The target is a bacterial nuclease.

Target sequence: MIEQMTFFYSFFTDSKTLIFIVFLFVAFQTSARSDLVDIRVIDGDTVSGTHFGKVIKIRLAEIDAPEMKQNFGIQSKKCLKKIIGNSNSPIIFKLKEKDRYQRSVGWLFSEGKNLNKEMILQGCAWVYDRYAEDQSFFEAQDFAKKNKLGLWKTEDPIKPWIWRRKN

Starting binder: DELEETKYVIKILSAVIPSAAATIAELTEFVKKMGDDDPEMKKQIQEMIAALKIGKSGFEIAKEYWEEKLKELQ

Computed backbone of the complex, before any changes:
Amino acid sequence: MIEQMTFFYSFFTDSKTLIFIVFLFVAFQTSARSDLVDIRVIDGDTVSGTHFGKVIKIRLAEIDAPEMKQNFGIQSKKCLKKIIGNSNSPIIFKLKEKDRYQRSVGWLFSEGKNLNKEMILQGCAWVYDRYAEDQSFFEAQDFAKKNKLGLWKTEDPIKPWIWRRKN
Amino acid sequence: DELEETKYVIKILSAVIPSAAATIAELTEFVKKMGDDDPEMKKQIQEMIAALKIGKSGFEIAKEYWEEKLKELQ
């Protein structure tokens, strides 16, 4: 028997060798996931981070946060920083699309929790994507409104897309 | 204990195979949506997908071997 063939055969039939290969594979799989590291919050719906060794800027899909010069804008940014900073688990980036300016638009997840939706649930951003089929974002917004959370503490908060047209 | 060792190997393979499938699906969708703006990154991710597929296939073959071994021990 050729020793090279014996070595390759042991990948599948020797438990210690196989377990070791599985550990190496899981480590590789972890680095091949859409983990976002070195995250910097830019504003309430925009972050930058390192993804596959390259720094990218991410626009959070389906939400619109108050602008930095808008009422609650700084608080919305701090809200996102806190949500991300409270996570002890890897933050996973899922790409939805590239927009017309070739920016990455998508979702951030931690422990299976959608952090874009968490921004809505805490009253830190508005639901933006009217074409989304995701009723849970609208339910989260209704919950935040009913409980006067975050930006909903103000009686007539201005939608960010309306504010942008006037400013 | 050969029986317990065999059960442990099957347990590990039963976890890693679907985990690999989920990662492959996630990266495949990512590549499909990223377009051609960063061809070097796209190639890197496609190579990662290929490696994951090879590993997953190898683990599926290994799982069949160890499942047959379990039958022989019981």
């Amino acid at each position: 028997m050729i020793e090279q063939m014996t070595f390759f055969y042991s990948f599948f039939t020797d438990s210690k060798t196989l377990i070791f290969i599985v550990f190496l594979f899981v480590a590789f799989q972890t680095s091949a996931r859409s983990d976002l590291v070195d995250i910097r919050v830019i504003d309430g719906d925009t972050v930058s981070g390192t993804h596959f060794g390259k720094v990218i800027k991410i626009r959070l899909a389906e939400i619109d946060a108050p602008e930095m010069k808008q009422n609650f804008g700084i608080q919305s940014k701090k809200c996102l920083k806190k949500i991300i900073g409270n996570s002890n688990s890897p933050i996973i980036f899922k790409l939805k699309e590239k927009d017309r300016y070739q920016r990455s638009v998508g979702w951030l997840f931690s422990e299976g929790k959608n952090l874009n939706k968490e921004m809505i649930l805490q009253g830190c951003a508005w639901v933006y994507d009217r074409y989304a089929e995701d009723q849970s974002f609208f339910e989260a917004q209704d919950f935040a409104k009913k409980n006067k959370l975050g930006l909903w503490k103000t009686e007539d908060p201005i939608k960010p897309w309306i504010w942008r047209r006037k400013n | 204990d050969e029986l317990e060792e065999t059960k442990y190997v099957i347990k590990i393979l039963s976890a890693v195979i679907p985990s690999a499938a989920a990662t492959i699906a996630e990266l495949t969708e990512f590549v499909k949506k990223m377009g051609d703006d960063d061809p070097e990154m796209k190639k890197q991710i496609q190579e990662m997908i290929a490696a994951l597929k090879i590993g997953k296939s190898g683990f599926e073959i290994a799982k069949e071997y160890w499942e047959e071994k379990l039958k022989e021990l019981q």

All structures here are computed rather than measured, so every effect on binding is a prediction.

## Variant 1: positions 29, 44 and 66

In the starting binder, Trp66 on helix 2 hydrogen-bonds to the target's Phe12 backbone and rests against its Thr13, Ser15 and Leu18. Binder Glu29 and Gln44 only graze target Lys94 and Phe52, respectively. Is the binder worse after p.Glu29Gln+p.Gln44Ala+p.Trp66Met?

Prediction: Yes, far worse. The binder can no longer be placed reliably on the target, so its new contacts are unknown. Losing the large aromatic ring at 66 is the likeliest cause, though the swaps are not tested separately.

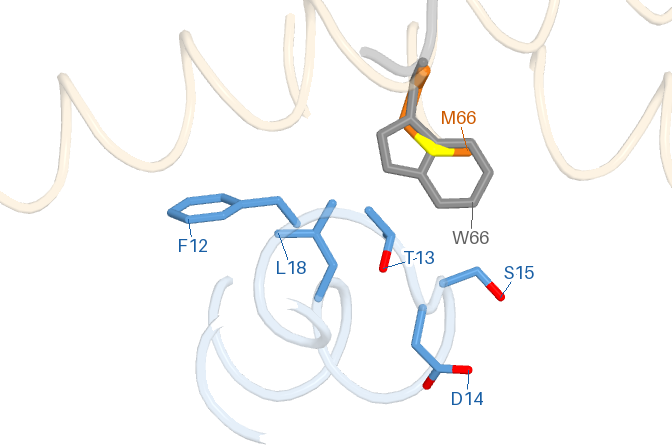
Swap p.Trp66Met laid onto the earlier pose, with the old side chain gray, the new one orange, and target Phe12, Thr13, Ser15 and Leu18 blue. These views use one predicted model apiece and draw its polar contacts as dashes; the text follows the consensus of the predictions, so the two can differ.

## Variant 2: positions 26 and 41

The starting binder is still the current lead. Its Glu26 hydrogen-bonds to target Ser34, and its Met41 lies against target Phe52 and Lys54. Is p.Glu26Leu+p.Met41Pro a gain, a loss or a wash?

Prediction: A loss. Binder Leu26 touches target Ser34 without bonding, and Pro41 has no lasting contact. Target Gln29 loses hydrogen bonds to binder Thr23 and the Ser19 backbone, while gaining one to the Ala20 backbone. Lost contacts or proline's tendency to disturb helices could be responsible.

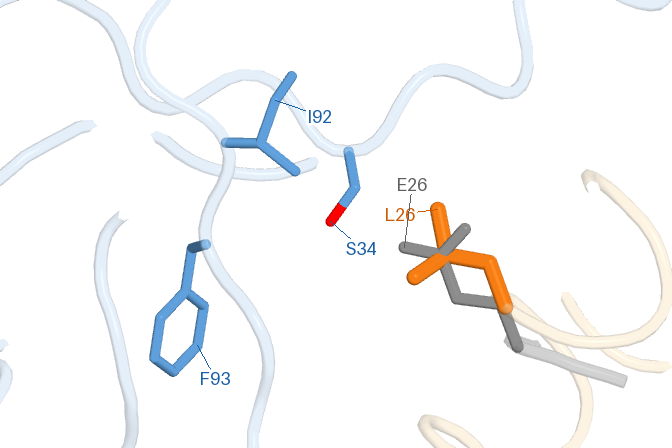
Swap p.Glu26Leu beside target Ser34, Ile92 and Phe93.

## Variant 3: position 62

Binder Ala62, on helix 2, sits against target Phe12 and Leu18. Does p.Ala62Met impair binding?

Prediction: No, binding is left about intact. Methionine meets the same partners. Binder Tyr65 picks up target Phe12 while binder Phe59 loses target Leu18, so the added bulk seems only to redistribute the packing. The swap is not kept.

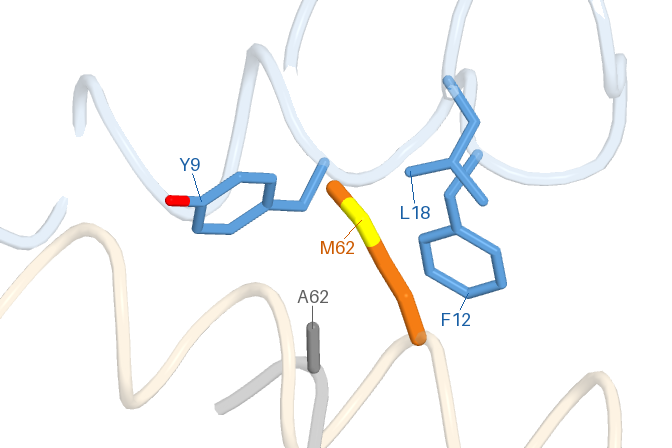
Swap p.Ala62Met beside target Tyr9, Phe12 and Leu18.

## Variant 4: positions 27, 33 and 37

On binder helix 1, Leu27 contacts target Ala32 and Phe52, and Lys33 contacts target Leu95 and Lys96. Asp37, in the binder's loop, touches target Gln102. Is the binder worse than the current lead after p.Leu27Asn+p.Lys33Asp+p.Asp37Lys?

Prediction: No, it binds better and becomes the current lead. Binder Asn27 stays against target Phe52 and hydrogen-bonds to the target's Ala32 backbone. Binder Asp33 just brushes target Lys94, Lys37 rests on target Lys96, and the binder's unchanged Asp38 gains a salt bridge to target Lys98. These new polar pairings may explain the gain, but no single swap can claim it.

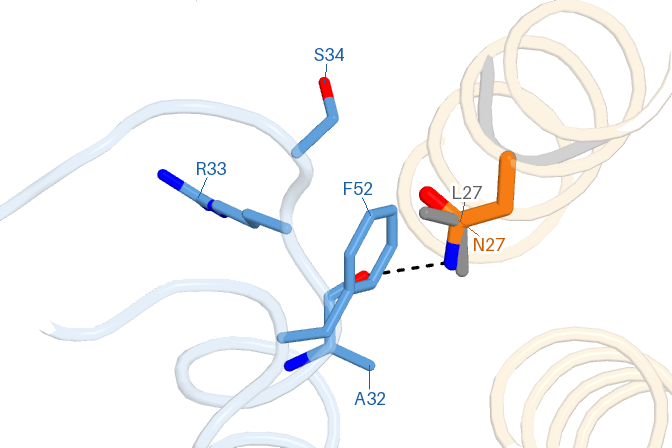
Swap p.Leu27Asn near target Ala32 and Phe52, with the old binder laid onto the new pose.

## Variant 5: positions 30, 41 and 62

Binder Phe30 now lies against target His51 and Phe52, Met41 skims target His51, and Ala62 meets target Phe12 and Leu18. Quick check on p.Phe30Leu+p.Met41Ile+p.Ala62Leu: gain, loss or wash?

Prediction: Loss. Binder Leu30 keeps target Phe52 but loses His51, Ile41 only grazes that pair, and Leu62 keeps alanine's partners. Among changes elsewhere, binder Trp66 loses its hydrogen bond to target Phe12. That and the missing ring at 30 are plausible causes. The current lead stands.

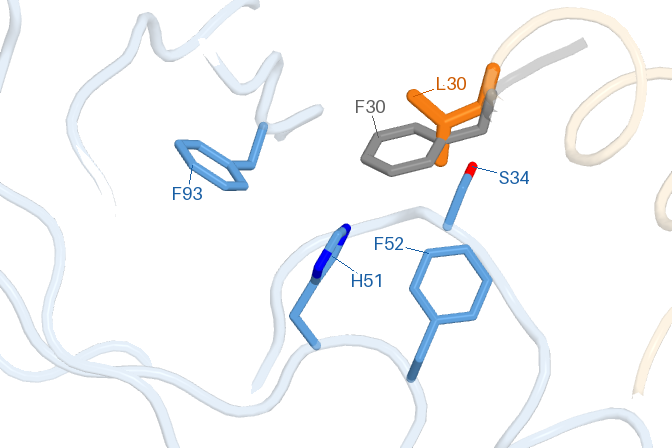
Swap p.Phe30Leu beside target Ser34, His51, Phe52 and Phe93.

## Variant 6: position 5

Binder Glu5, early in helix 1, touches and hydrogen-bonds to target Ser15. Does p.Glu5Asp impair binding?

Prediction: No, binding is about the same, and the swap is not kept. The shorter aspartate scarcely reaches the serine, while binder Val9 and Trp66 gain contact with target Ile19 and Asp14, respectively. The hydrogen bond may matter little, or the new contacts may offset it.

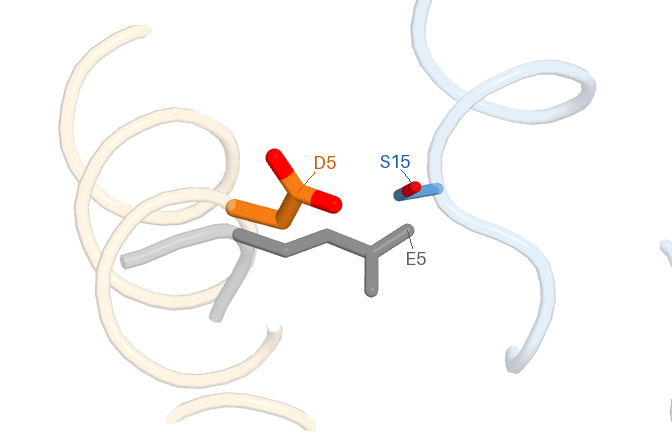
Swap p.Glu5Asp beside target Ser15.

## Variant 7: position 30

The ring of binder Phe30, on helix 1, rests against target His51 and Phe52. Is the binder worse after p.Phe30Tyr?

Prediction: No, it binds better, and this variant becomes the current lead. Tyrosine keeps both partners, touches target Ser34, and hydrogen-bonds to target His51 and the Phe93 backbone. Binder Met41 also settles against that histidine. The gain belongs to this swap alone, probably because the hydroxyl satisfies nearby polar groups while the ring preserves the packing.

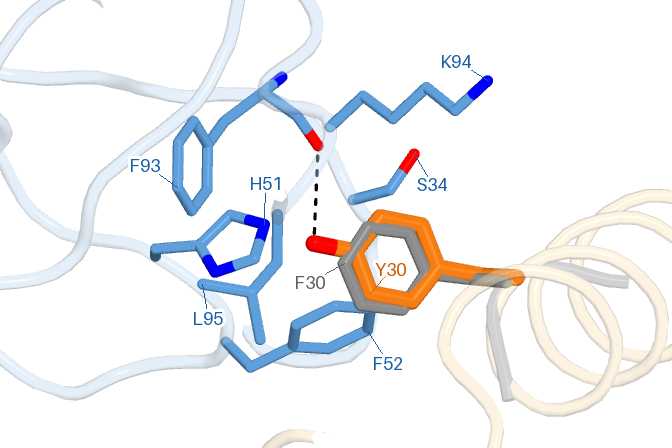
Swap p.Phe30Tyr beside target Ser34, His51, Phe52 and Phe93.

## Variant 8: position 66

Binder Trp66 bonds to the target's Phe12 backbone and covers its Thr13, Asp14, Ser15 and Leu18. Is p.Trp66Tyr a gain, a loss or a wash?

Prediction: A wash, so tryptophan stays. Tyrosine loses target Asp14 but hydrogen-bonds to the backbone of target Phe12, Thr13 and Ser15. Alongside the methionine in variant 1, this suggests that the site suits an aromatic ring carrying a hydrogen-bond donor.

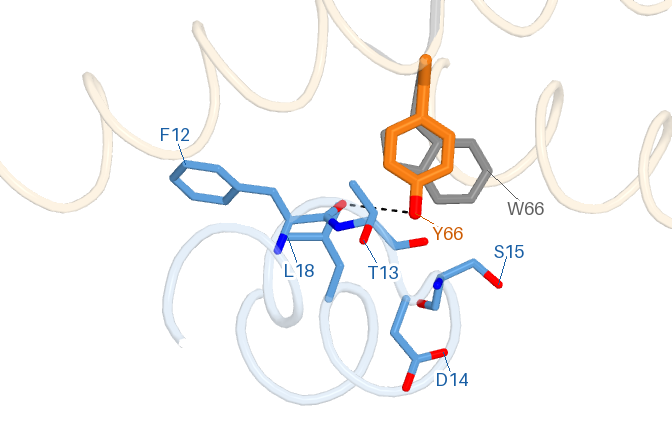
Swap p.Trp66Tyr beside target Phe12, Thr13, Asp14, Ser15 and Leu18.

## Variant 9: positions 44 and 57

On binder helix 2, Gln44 hydrogen-bonds to the target's Phe52 backbone, while Ser57 has no consistent target partner. Does p.Gln44Glu+p.Ser57Ala impair binding?

Prediction: No, binding is essentially unchanged. Binder Glu44 exchanges the backbone bond for a salt bridge to target Lys54, apparently an even trade, and Ala57 also lacks a partner. Neither swap is kept.

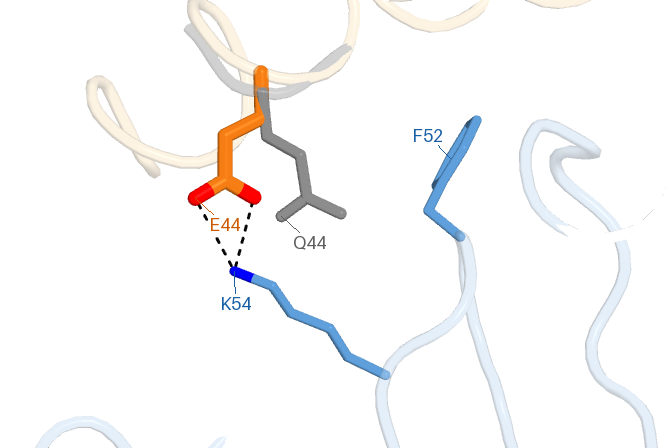
Swap p.Gln44Glu beside target Phe52 and Lys54.

## Variant 10: positions 27 and 62

Binder Asn27 bonds to the target's Ala32 backbone and touches its Phe52. Binder Ala62 meets target Phe12 and Leu18. Is the binder worse after p.Asn27Val+p.Ala62Trp?

Prediction: No, it binds about the same, and the current lead stands. Valine keeps target Phe52 but loses the hydrogen bond. Tryptophan additionally reaches target Tyr9 and Ile21, while binder Phe59 loses target Leu18. The swaps may cancel, or each may matter little.

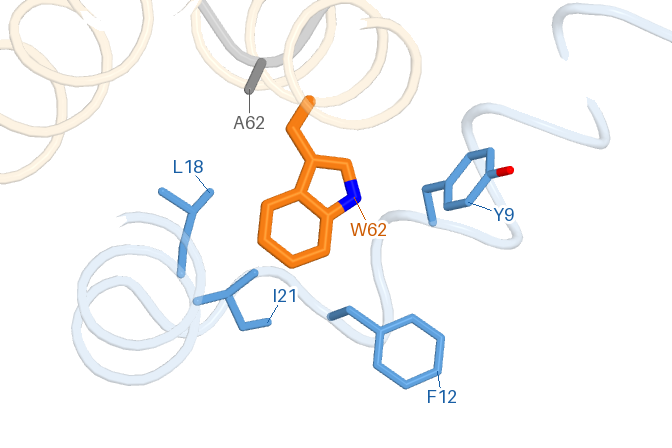
Swap p.Ala62Trp beside target Tyr9, Phe12, Leu18 and Ile21.

## Variant 11: positions 27, 30 and 61

Binder Asn27 hydrogen-bonds to target Ala32, and binder Tyr30 to target His51 and Phe93. Binder Ile61 makes no lasting contact. Quick check on p.Asn27Leu+p.Tyr30Phe+p.Ile61Phe: gain, loss or wash?

Prediction: Loss, so none is kept. Binder Leu27 and Phe30 preserve the packing, but their side chains cannot hydrogen-bond. Binder Phe61 reaches target Tyr9 and Phe12 without rescuing the variant. Given variant 7, the missing hydroxyl at 30 probably contributes.

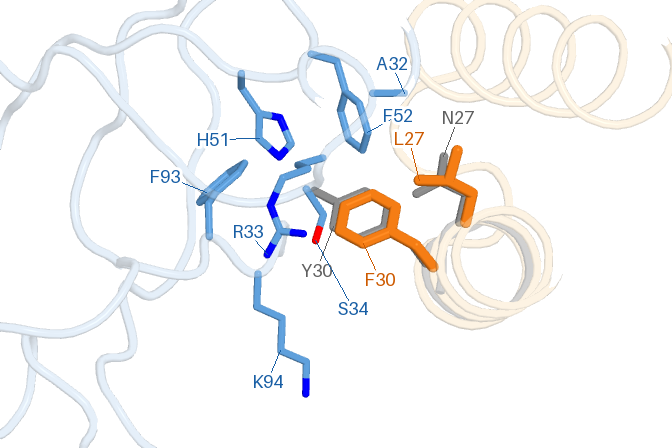
Swaps p.Asn27Leu+p.Tyr30Phe beside target Ala32, Ser34, His51, Phe52 and Phe93.

## Variant 12: position 13

Binder Leu13, on helix 1, leans on target Leu18. Does p.Leu13Gln impair binding?

Prediction: No, binding holds about level. Glutamine still touches target Leu18, as binder Val9 now does too. Its uncharged side chain seems to offer enough nonpolar surface to stand in for leucine. The current lead keeps Leu13.

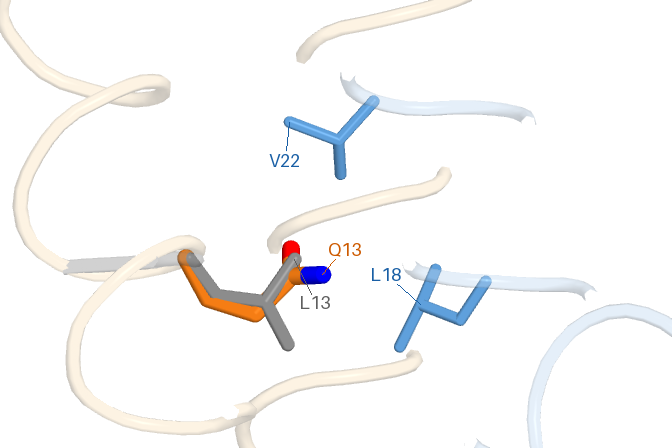
Swap p.Leu13Gln beside target Leu18 and Val22.

## Variant 13: positions 23 and 51

Binder Thr23, on helix 1, touches and hydrogen-bonds to target Gln29. Binder Ala51, on helix 2, meets target Phe28. Is the binder worse after p.Thr23Gln+p.Ala51Val?

Prediction: No, it binds better, and both swaps enter the current lead. Binder Gln23 retains threonine's contacts and adds hydrogen bonds to the backbone of target Gln29 and Ala32. Val51 stays against target Phe28. The longer amide's reach and valine's larger nonpolar surface could each help, although some contacts disappear, including the bond from the binder's Ser19 backbone to target Gln29.

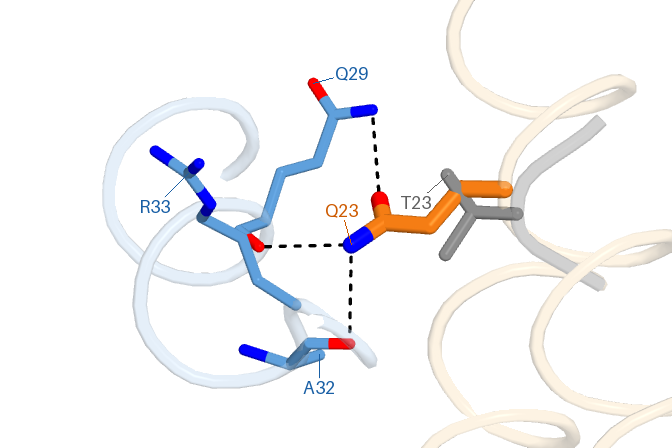
Swap p.Thr23Gln beside target Gln29, Ala32 and Arg33.

## Variant 14: positions 19, 38 and 52

In the binder, Ser19 hydrogen-bonds to target Gln29, Asp38 forms a salt bridge with target Lys98, and Leu52 sits against target Phe25 and Phe28. Is p.Ser19Val+p.Asp38Glu+p.Leu52Ser a gain, a loss or a wash?

Prediction: A loss, and the current lead stands. Valine gives up the hydrogen bond, glutamate touches target Leu95 and Lys98 without a salt bridge, and serine hardly reaches the phenylalanines. Binder Gln23 also loses some of its bonds. Any of these could contribute, and keeping the charge at 38 does not guarantee keeping its pairing.

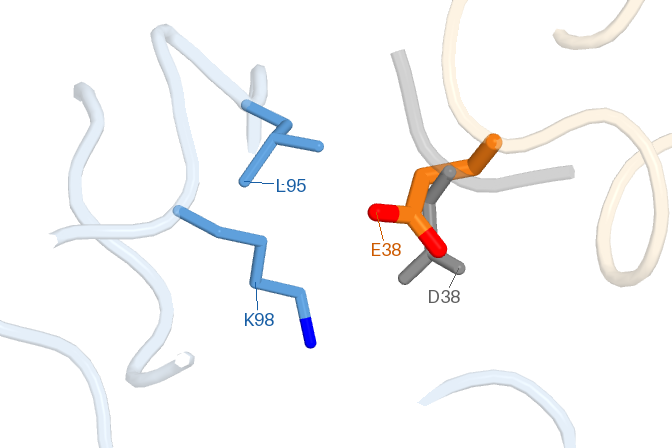
Swap p.Asp38Glu beside target Leu95 and Lys98.

## Variant 15: position 44

Binder Gln44 now hydrogen-bonds to target Lys54 as well as to the Phe52 backbone. Does p.Gln44Glu alone impair binding?

Prediction: No, binding is much the same, and glutamine stays. A salt bridge to target Lys54 replaces those contacts. As in variant 9, the charge pair seems worth about as much as the neutral bonding it displaces.

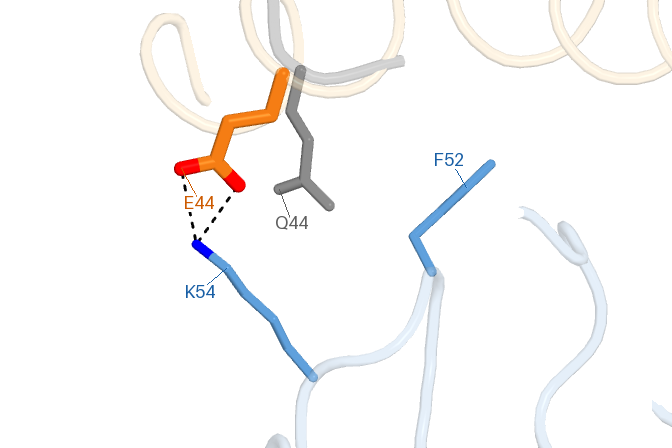
Swap p.Gln44Glu with target Phe52 and Lys54.

## Variant 16: position 13

Binder Leu13 still rests on target Leu18. Is the binder worse than the current lead after p.Leu13Lys?

Prediction: Yes, far worse. Lysine finds no stable partner and the binder shifts, its Glu5 losing target Ser15 and its Tyr8 losing target Ile19. Since neutral glutamine is tolerated here, the likely problem is placing a charge against a hydrophobic surface.

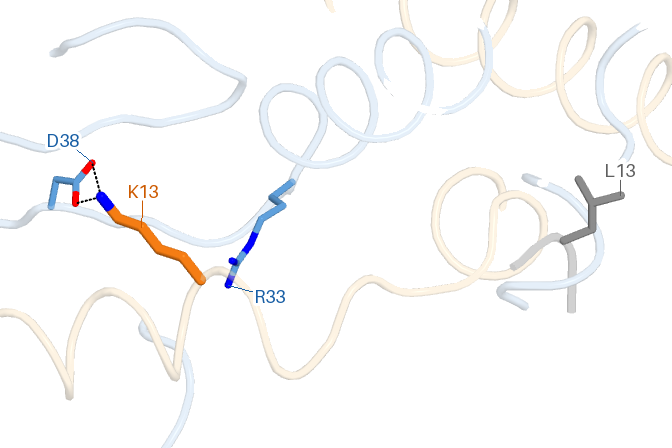
Swap p.Leu13Lys with target Arg33 and Asp38, the old binder laid onto the new pose.

## What the target wants

The best design is variant 13, which carries p.Thr23Gln+p.Leu27Asn+p.Phe30Tyr+p.Lys33Asp+p.Asp37Lys+p.Ala51Val. It is predicted to bind far better than the starting binder, with a confidently modelled interface.

Final binder: DELEETKYVIKILSAVIPSAAAQIAENTEYVKDMGDKDPEMKKQIQEMIAVLKIGKSGFEIAKEYWEEKLKELQ

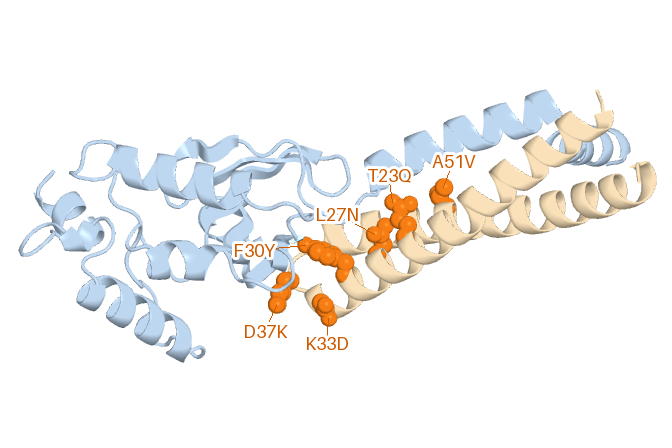
The final complex, with the target pale blue, the binder pale orange, and side chains that differ from the start as orange spheres.

The predictions favor a hydrophobic binder face along target Leu18, Ile19, Ile21, Val22, Phe25 and Phe28. Binder Tyr8, Ile12, Leu13, Val16, Ala20, Met48, Val51, Leu52 and Phe59 supply it, though most are never varied. Binder Met41, Ile45 and Met48 cover target Phe52. At binder position 66, either tryptophan or tyrosine provides a ring that also bonds to the target backbone.

They also favor well-placed polar groups. The clearest case is binder Tyr30, bonding to target His51 and the Phe93 backbone. With support only from combined swaps, they favor amides at binder positions 23 and 27 facing target Gln29 and Ala32, and binder Asp38 paired with target Lys98.

The predictions argue against lysine at binder position 13 and against removing the hydroxyl at 30. Less certainly, they disfavor methionine at 66, proline at 41 and serine at 52. Extra bulk at 62 or a salt bridge from 44 brings no predicted gain.